Researcher: The target is a MoaD/ThiS family protein from Neisseria, possibly just one domain of it. Its sequence is: MITILYFGVLKQQLNTEREEINWSGGTGSELLALLNSRGGEWAQYLNTQYIFRLVINKKISSWNDIIPDNAEVGFLPPVTGG

The starting nanobody, numbered sequentially along the chain, is: QVQLVESGGGLVQAGGSLRLSCAASGSISNVLVEGWYRQAPGKERELVAAITRSGATLYADSVKGRFTISRDNAKNTVYLQMNSLKPEDTAVYYCNFYSFDDGVFLGDSNTYWGKGTPVTVSS

Computed backbone of the complex, before any changes:
Amino acid sequence: MITILYFGVLKQQLNTEREEINWSGGTGSELLALLNSRGGEWAQYLNTQYIFRLVINKKISSWNDIIPDNAEVGFLPPVTGG
Amino acid sequence: QVQLVESGGGLVQAGGSLRLSCAASGSISNVLVEGWYRQAPGKERELVAAITRSGATLYADSVKGRFTISRDNAKNTVYLQMNSLKPEDTAVYYCNFYSFDDGVFLGDSNTYWGKGTPVTVSS
Repeated sequence: MITILYFGVLKQQLNTEREEINWSGGTGSELLALLNSRGGEWAQYLNTQYIFRLVINKKISSWNDIIPDNAEVGFLPPVTGG
Repeated sequence: QVQLVESGGGLVQAGGSLRLSCAASGSISNVLVEGWYRQAPGKERELVAAITRSGATLYADSVKGRFTISRDNAKNTVYLQMNSLKPEDTAVYYCNFYSFDDGVFLGDSNTYWGKGTPVTVSS
């Protein structure tokens, strides 16, 4: 299981603050693609227009980095202004 | 370049089972997620199940506990085992392969769709 946290506009648009999913390891790209497969708001908002940073266990990470099982994963929207 | 071919659909009585298969006809690289979708007449296409390259799975709530997605990496084939079928499962079922370059580009050039296999569940 991993825990996924949605921040800012993502939380609002997906009507989801957090969720847990079964996970056996894999990249951030695999997770993003898996969540996009749901369609609807996930396919509309979980893309590079609305996600600025991937965070794995509170560390800003690359989409090619491995998300281990039991990780906490965050999707951060763009931060504009100061 | 890649062609996806679904098979295994057909007519089945409620409570019955079907196993759908989706095979790729060409070389597949950088595929991250494979999935099954369905579309009933007059309804939007919806996700049924998806599986990542690393084996993580996701199911629609309406099929949890009844359907199982699996993958045979050696054959580049994804399967959908459908048990306890209901008339509400009647739809055309499509397989989908989804790929990324460096993980962030979600364009149409990164998706492959089959032509669909009809499933009819009679009461």

Where is the site?

Modeller: On a helix carrying target residues S29, E30, A33, L34, S37 and R38, plus neighbouring loops that include W23 and W63. All structures and outcomes here come from computer prediction, not from an assay. Each variant is built on the incumbent, the best design so far, and compared with it.

Researcher: Does L58N sacrifice predicted binding strength?

Modeller: Yes, it does. This CDR2 leucine rests against target L34 and R38, and with asparagine the nanobody finds no reliable placement. A short polar amide probably covers that hydrocarbon surface poorly.

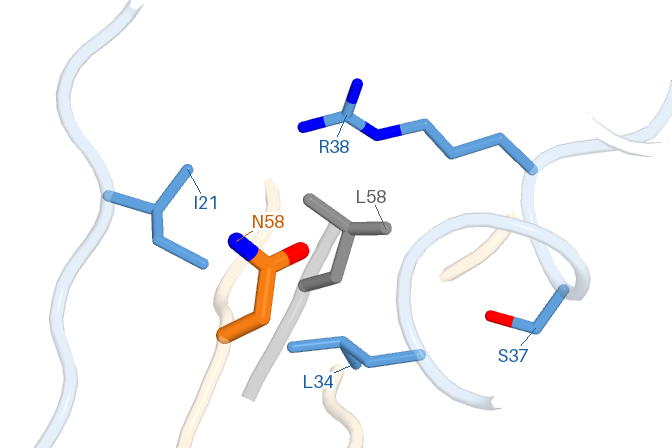
L58N near target L34, S37 and R38, with the old side chain gray, the new one orange and target residues blue. Only one of the repeated predictions is pictured each time, with dashes for its possible hydrogen bonds; the description keeps to bonds found in a majority of the models.

Researcher: Suppose I say L32I/E34M/V104D would impair recognition. True?

Modeller: Not true; predicted recognition improves, making this the incumbent. In CDR1, isoleucine meets target E30 where leucine met S29 and A33, while binder position 34 stays off the interface. In CDR3, valine only grazed target T48, whereas aspartate hydrogen-bonds to N64. That bond may help, but the credit can't be divided.

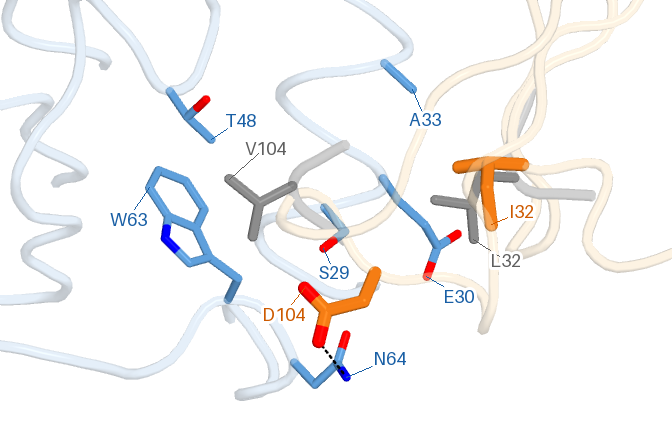
L32I and V104D with target S29, E30, A33, T48 and N64.

Researcher: How does V33L/Y98L/G103D stack up against the incumbent?

Modeller: Roughly level in the prediction, so it isn't kept. The longer leucine at CDR1 position 33 reaches target L34 as well as A33. In CDR3, replacing Y98 nearly removes its contact with target A33, and D103 adds a backbone hydrogen bond to S29. Gains and losses may cancel.

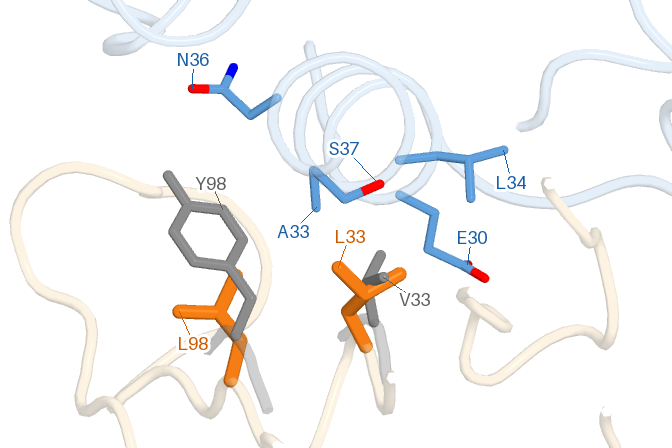
V33L and Y98L beside target A33 and L34.

Researcher: Does F105L/L106G reduce the hold on the target?

Modeller: No, the modelled hold is unaffected. In CDR3, F105 spreads across target S29, L32, N47, T48 and W63, but leucine keeps only S29. Glycine at 106 gives up target W63. Those contacts appear dispensable; the incumbent stays.

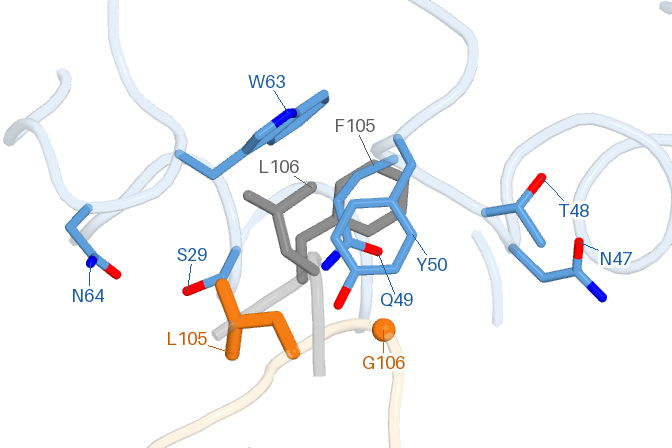
F105L and L106G near target S29, T48 and W63.

Researcher: Does L58G/G103R cost binding strength?

Modeller: Yes, a great deal of predicted strength, and no convincing complex emerges. Glycine removes the side chain covering target L34 and R38, while arginine adds bulk and charge near S29 and N64. Either could be responsible, though L58N points toward position 58.

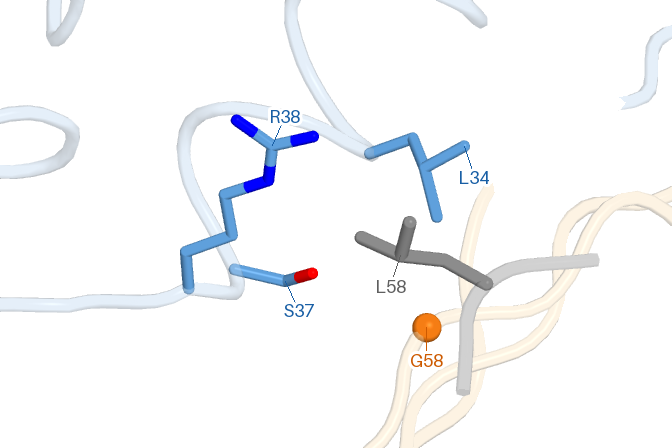
L58G beside target L34, S37 and R38.

Researcher: I32N/A56T would impair recognition. True?

Modeller: Not true; computed recognition stays steady, and the incumbent remains. At CDR2 position 56, threonine keeps alanine's contact with target W23, adds L34 and hydrogen-bonds to the S24 backbone. Asparagine at 32 only skims the helix where isoleucine leaned on target E30, possibly offsetting a gain.

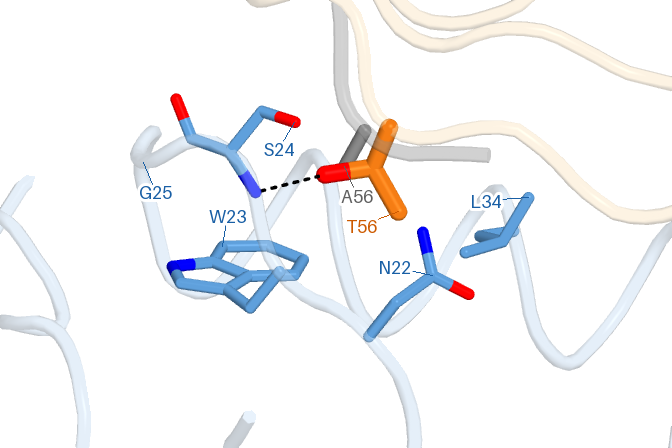
A56T among target W23, S24 and L34.

Researcher: How does L58Q compare with the incumbent?

Modeller: Behind it, by prediction. Glutamine still touches target L34 and hydrogen-bonds to R38, but the nonpolar contact with R38 goes, as does framework L47's contact with target S37. In this background, the new bond apparently can't make up for that.

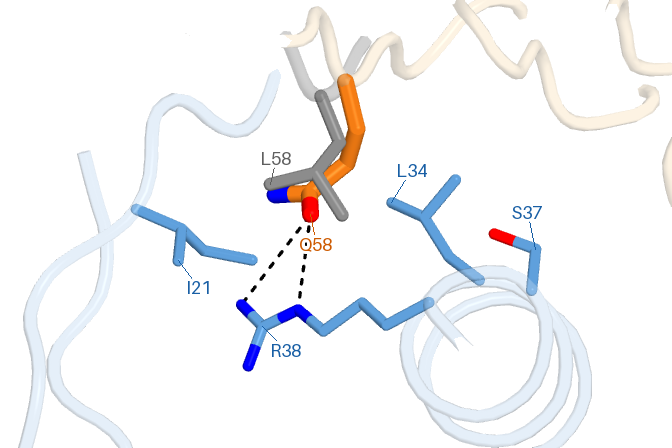
L58Q facing target L34, S37 and R38.

Researcher: Does I32L/L58H/D104S loosen the hold?

Modeller: Yes, the predicted hold is greatly reduced, with no dependable binding geometry. The incumbent's I32, L58 and D104 contact target E30, L34/R38 and N64 respectively. A polar ring may suit position 58 badly, but this variant doesn't isolate it.

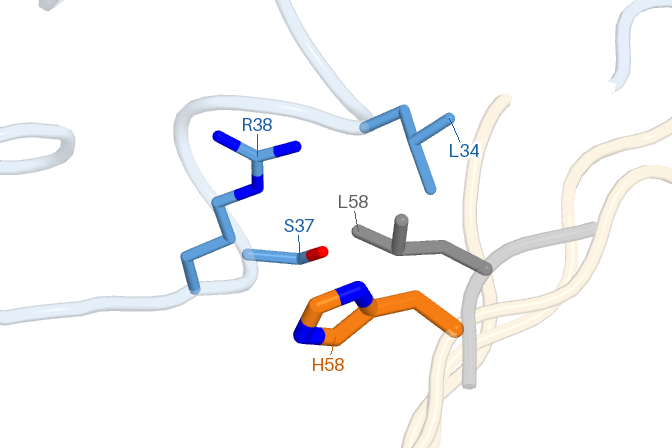
L58H near target L34, S37 and R38.

Researcher: Does A56S sacrifice strength?

Modeller: No, predicted strength is preserved. Serine retains the contact with target W23 and hydrogen-bonds to the backbone of S24 and G25. A small hydroxyl seems to fit this loop edge without adding anything, so alanine stays.

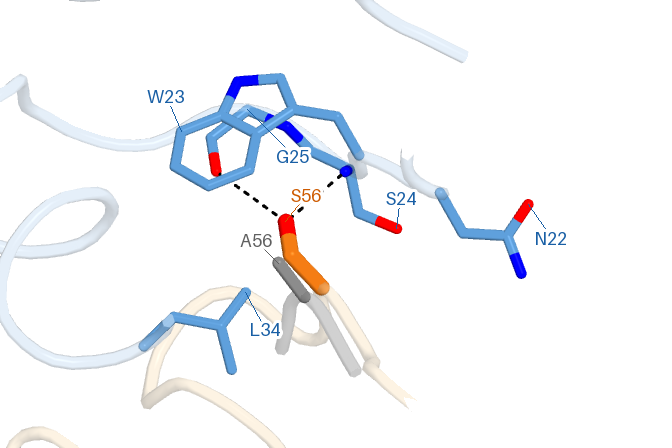
A56S beside target W23, S24 and G25.

Researcher: My claim is that T52I/R53K/L58F would impair recognition. True?

Modeller: True, severely: the prediction yields no trustworthy arrangement. Within CDR2, isoleucine lacks the hydroxyl T52 offers target E30, lysine replaces an arginine that hardly reaches E30, and phenylalanine brings a rigid ring to L34 and R38. Lost bonding or crowding could be at fault.

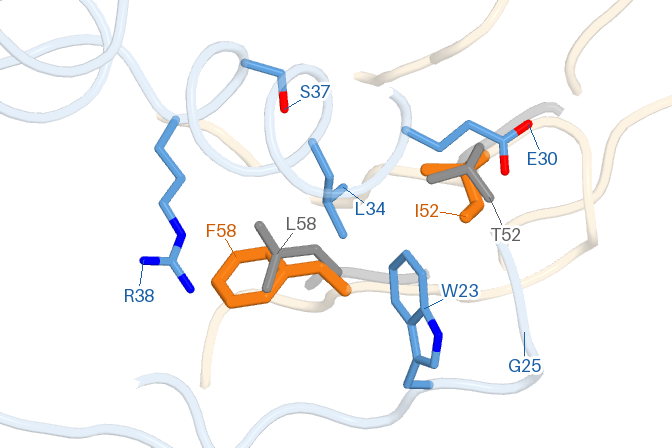
L58F and T52I with target E30, L34 and R38.

Researcher: Where does T52I/D104E stand against the incumbent?

Modeller: Behind it in predicted binding. Isoleucine lies against target W23 and L34, but binder positions 52 and 54 both lose their hydrogen bonds to target E30, although binder R53 gains a salt bridge there. The longer E104 loses the bond to target N64. Either loss might explain the drop.

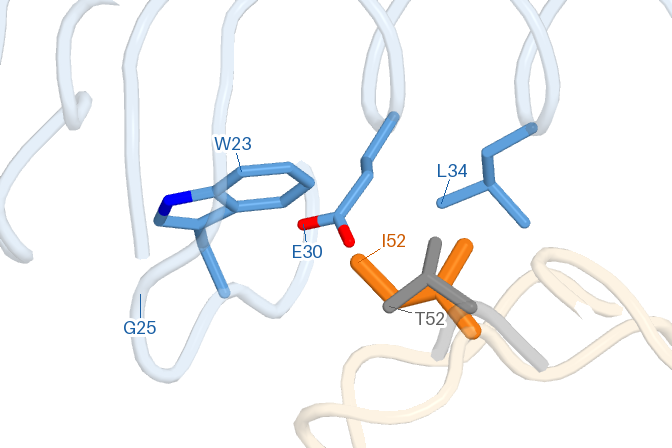
T52I among target W23, E30 and L34.

Researcher: Does V33L/A56T reduce the hold?

Modeller: No, the modelled hold becomes firmer, and this is the new incumbent. Both side chains now reach target L34 while keeping their contacts with A33 and W23 respectively, although binder L58 slips off R38. Fuller nonpolar cover of target L34 is a plausible reason. Each mutation appeared earlier in a level variant with other partners, so neither earns sole credit.

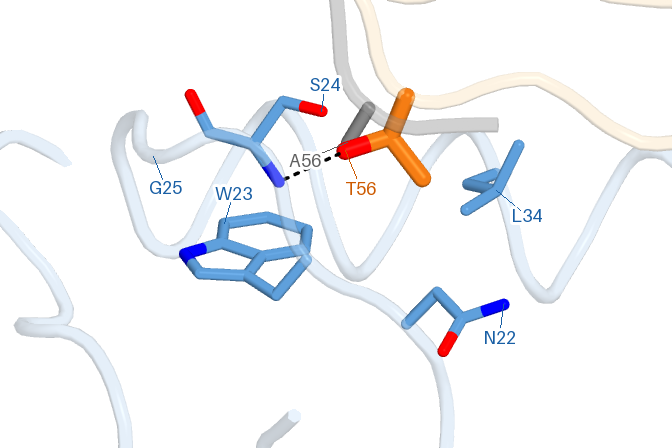
A56T against target W23, S24 and L34.

Researcher: On this background, does L58Q sacrifice strength?

Modeller: No, computed strength is preserved, though leucine stays. Glutamine keeps touching target L34 and hydrogen-bonds to its backbone, S37 and R38, while binder T56 loses L34. The richer bonding may explain why a previously costly mutation is now tolerated.

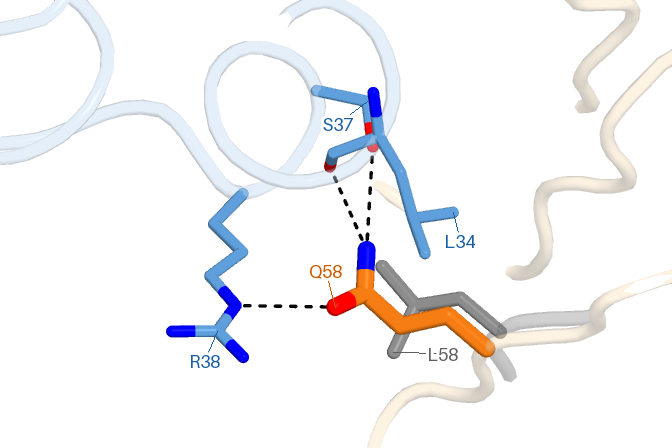
L58Q alongside target L34, S37 and R38.

Researcher: L58Q/F105G/D108G would impair recognition. True?

Modeller: Not true; predicted recognition stays steady, leaving the incumbent in place. Glutamine bonds as it just did. Glycine at 105 abandons target T48 and W63, and CDR3 position 108 has no lasting contact either way. Again the phenylalanine looks expendable.

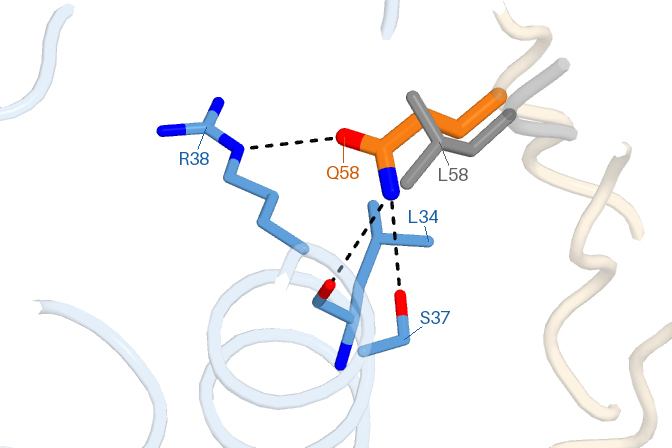
L58Q with target L34, S37 and R38.

Researcher: How does Y98L alone stack up?

Modeller: Roughly level, as modelled. Tyrosine sits against target A33 and leucine scarcely reaches it, suggesting this contact contributes little. Tyrosine is retained.

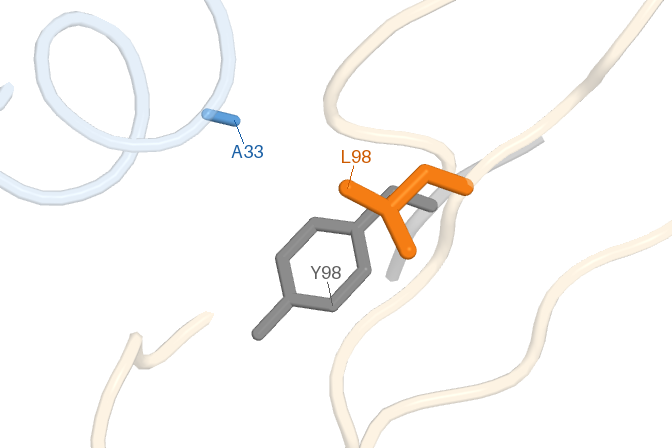
Y98L next to target A33.

Researcher: Does F105P weaken the hold?

Modeller: No, the predicted hold becomes firmer, and the variant takes over as incumbent. Proline gives up target T48 and W63 and makes no persistent contact itself. However, binder D102 now hydrogen-bonds to target T27 and nestles against T27 and S29. Since the leucine and glycine variants brought no gain, I infer that proline's restricted backbone helps reposition CDR3.

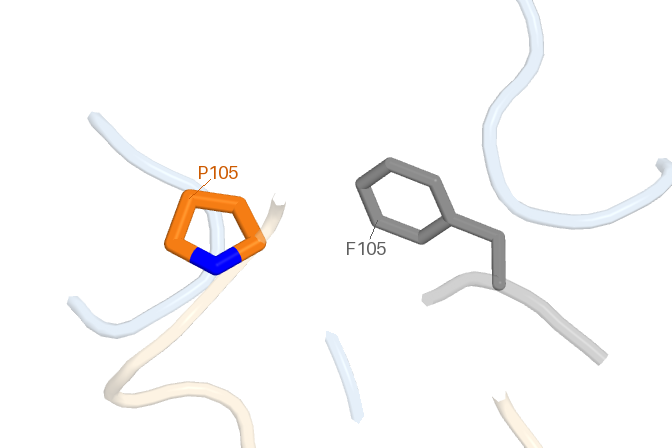
F105P, with the old binder laid onto the new pose and no target residue close enough to draw.

Researcher: Does L58M sacrifice strength?

Modeller: No, expected strength is preserved, and the incumbent stands. Leucine touches both target L34 and R38 in this background; methionine does too, and adds S37. A flexible nonpolar chain seems to do the same job.

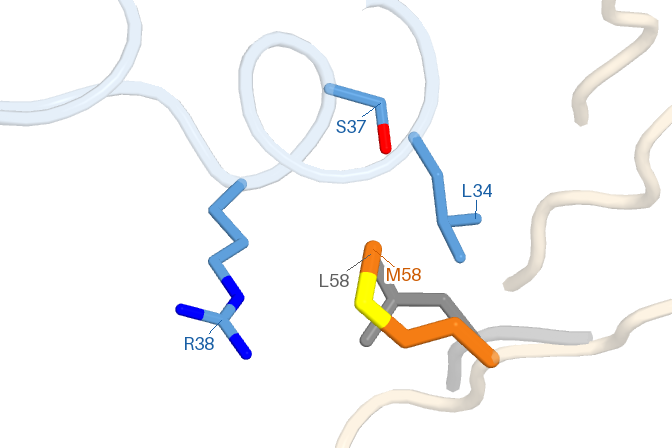
L58M against target L34, S37 and R38.

Researcher: F100W would impair recognition. True?

Modeller: Not true; modelled recognition stays steady, so phenylalanine remains. The larger CDR3 ring extends from target S29 to L32 and W63, while binder D102 swaps its bond to target T27 for one to N64. It looks like an even trade.

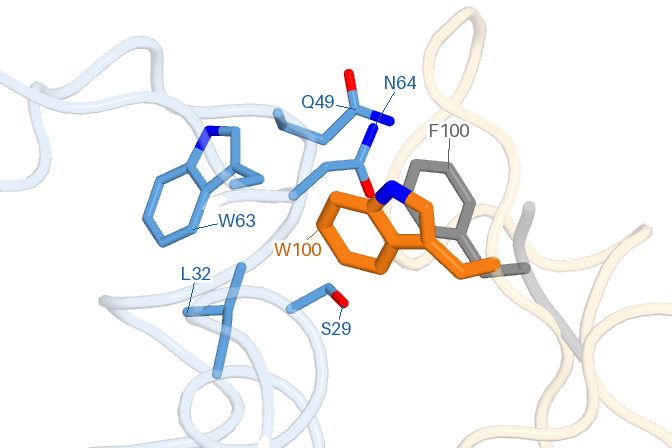
F100W near target S29, L32 and W63.

Researcher: How does T56E compare with the incumbent?

Modeller: Far behind it in the prediction. Glutamate keeps target W23 and adds hydrogen bonds around S24 and G25, but loses L34, and binder D102 sits less snugly on target T27. Alanine and serine also missed L34, so the contacts don't fully explain the fall. Partly burying a charge may be the cost.

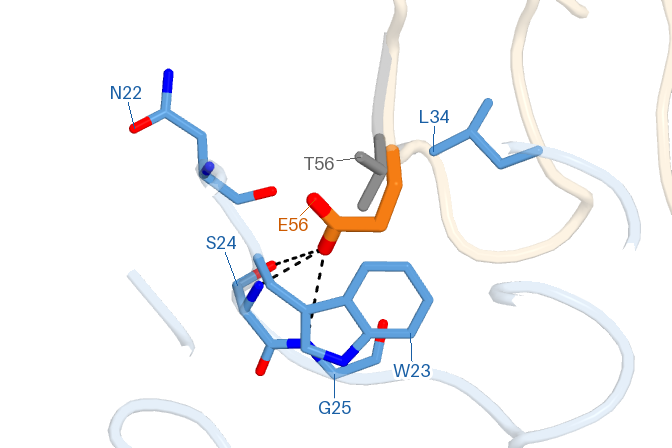
T56E beside target W23, S24, G25 and L34.

Researcher: Which design is best overall?

Modeller: The one carrying L32I/V33L/E34M/A56T/V104D/F105P. Its predicted binding is far better than the start's, with a confidently modelled interface. Its sequence is: QVQLVESGGGLVQAGGSLRLSCAASGSISNVILMGWYRQAPGKERELVAAITRSGTTLYADSVKGRFTISRDNAKNTVYLQMNSLKPEDTAVYYCNFYSFDDGDPLGDSNTYWGKGTPVTVSS

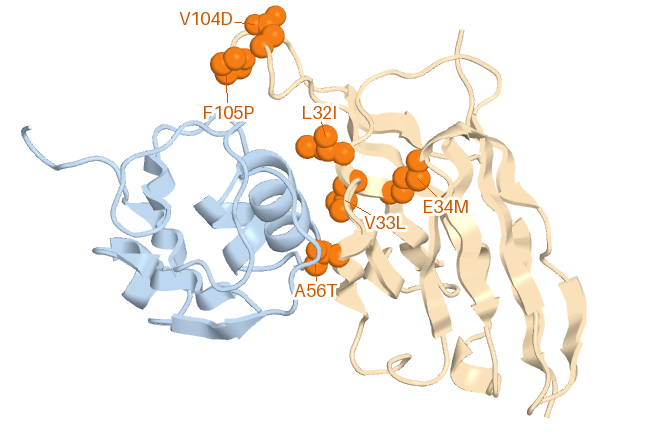
The whole final complex, target pale blue and binder pale orange, with side chains that differ from the start as orange spheres.

Researcher: What does this target want from a binder?

Modeller: The predictions favor nonpolar cover over target A33 and L34, supplied by binder I32, L33 and L58, with the small T56 bridging target W23 and L34. Methionine also serves at 58, and glutamine does only in some backgrounds. Around target E30, they favor hydrogen-bond donors and a positive charge, as binder T52, S54 and R53 provide. In CDR3, they favor proline at 105, apparently letting D102 meet target T27, while extra aromatic contact with W63 brings no evident gain.

They argue against glutamate at 56 and asparagine at 58. Glycine or rings at 58, and isoleucine at 52, also look risky, though those appear only alongside other mutations. Throughout, extra contacts alone don't ensure better predicted binding.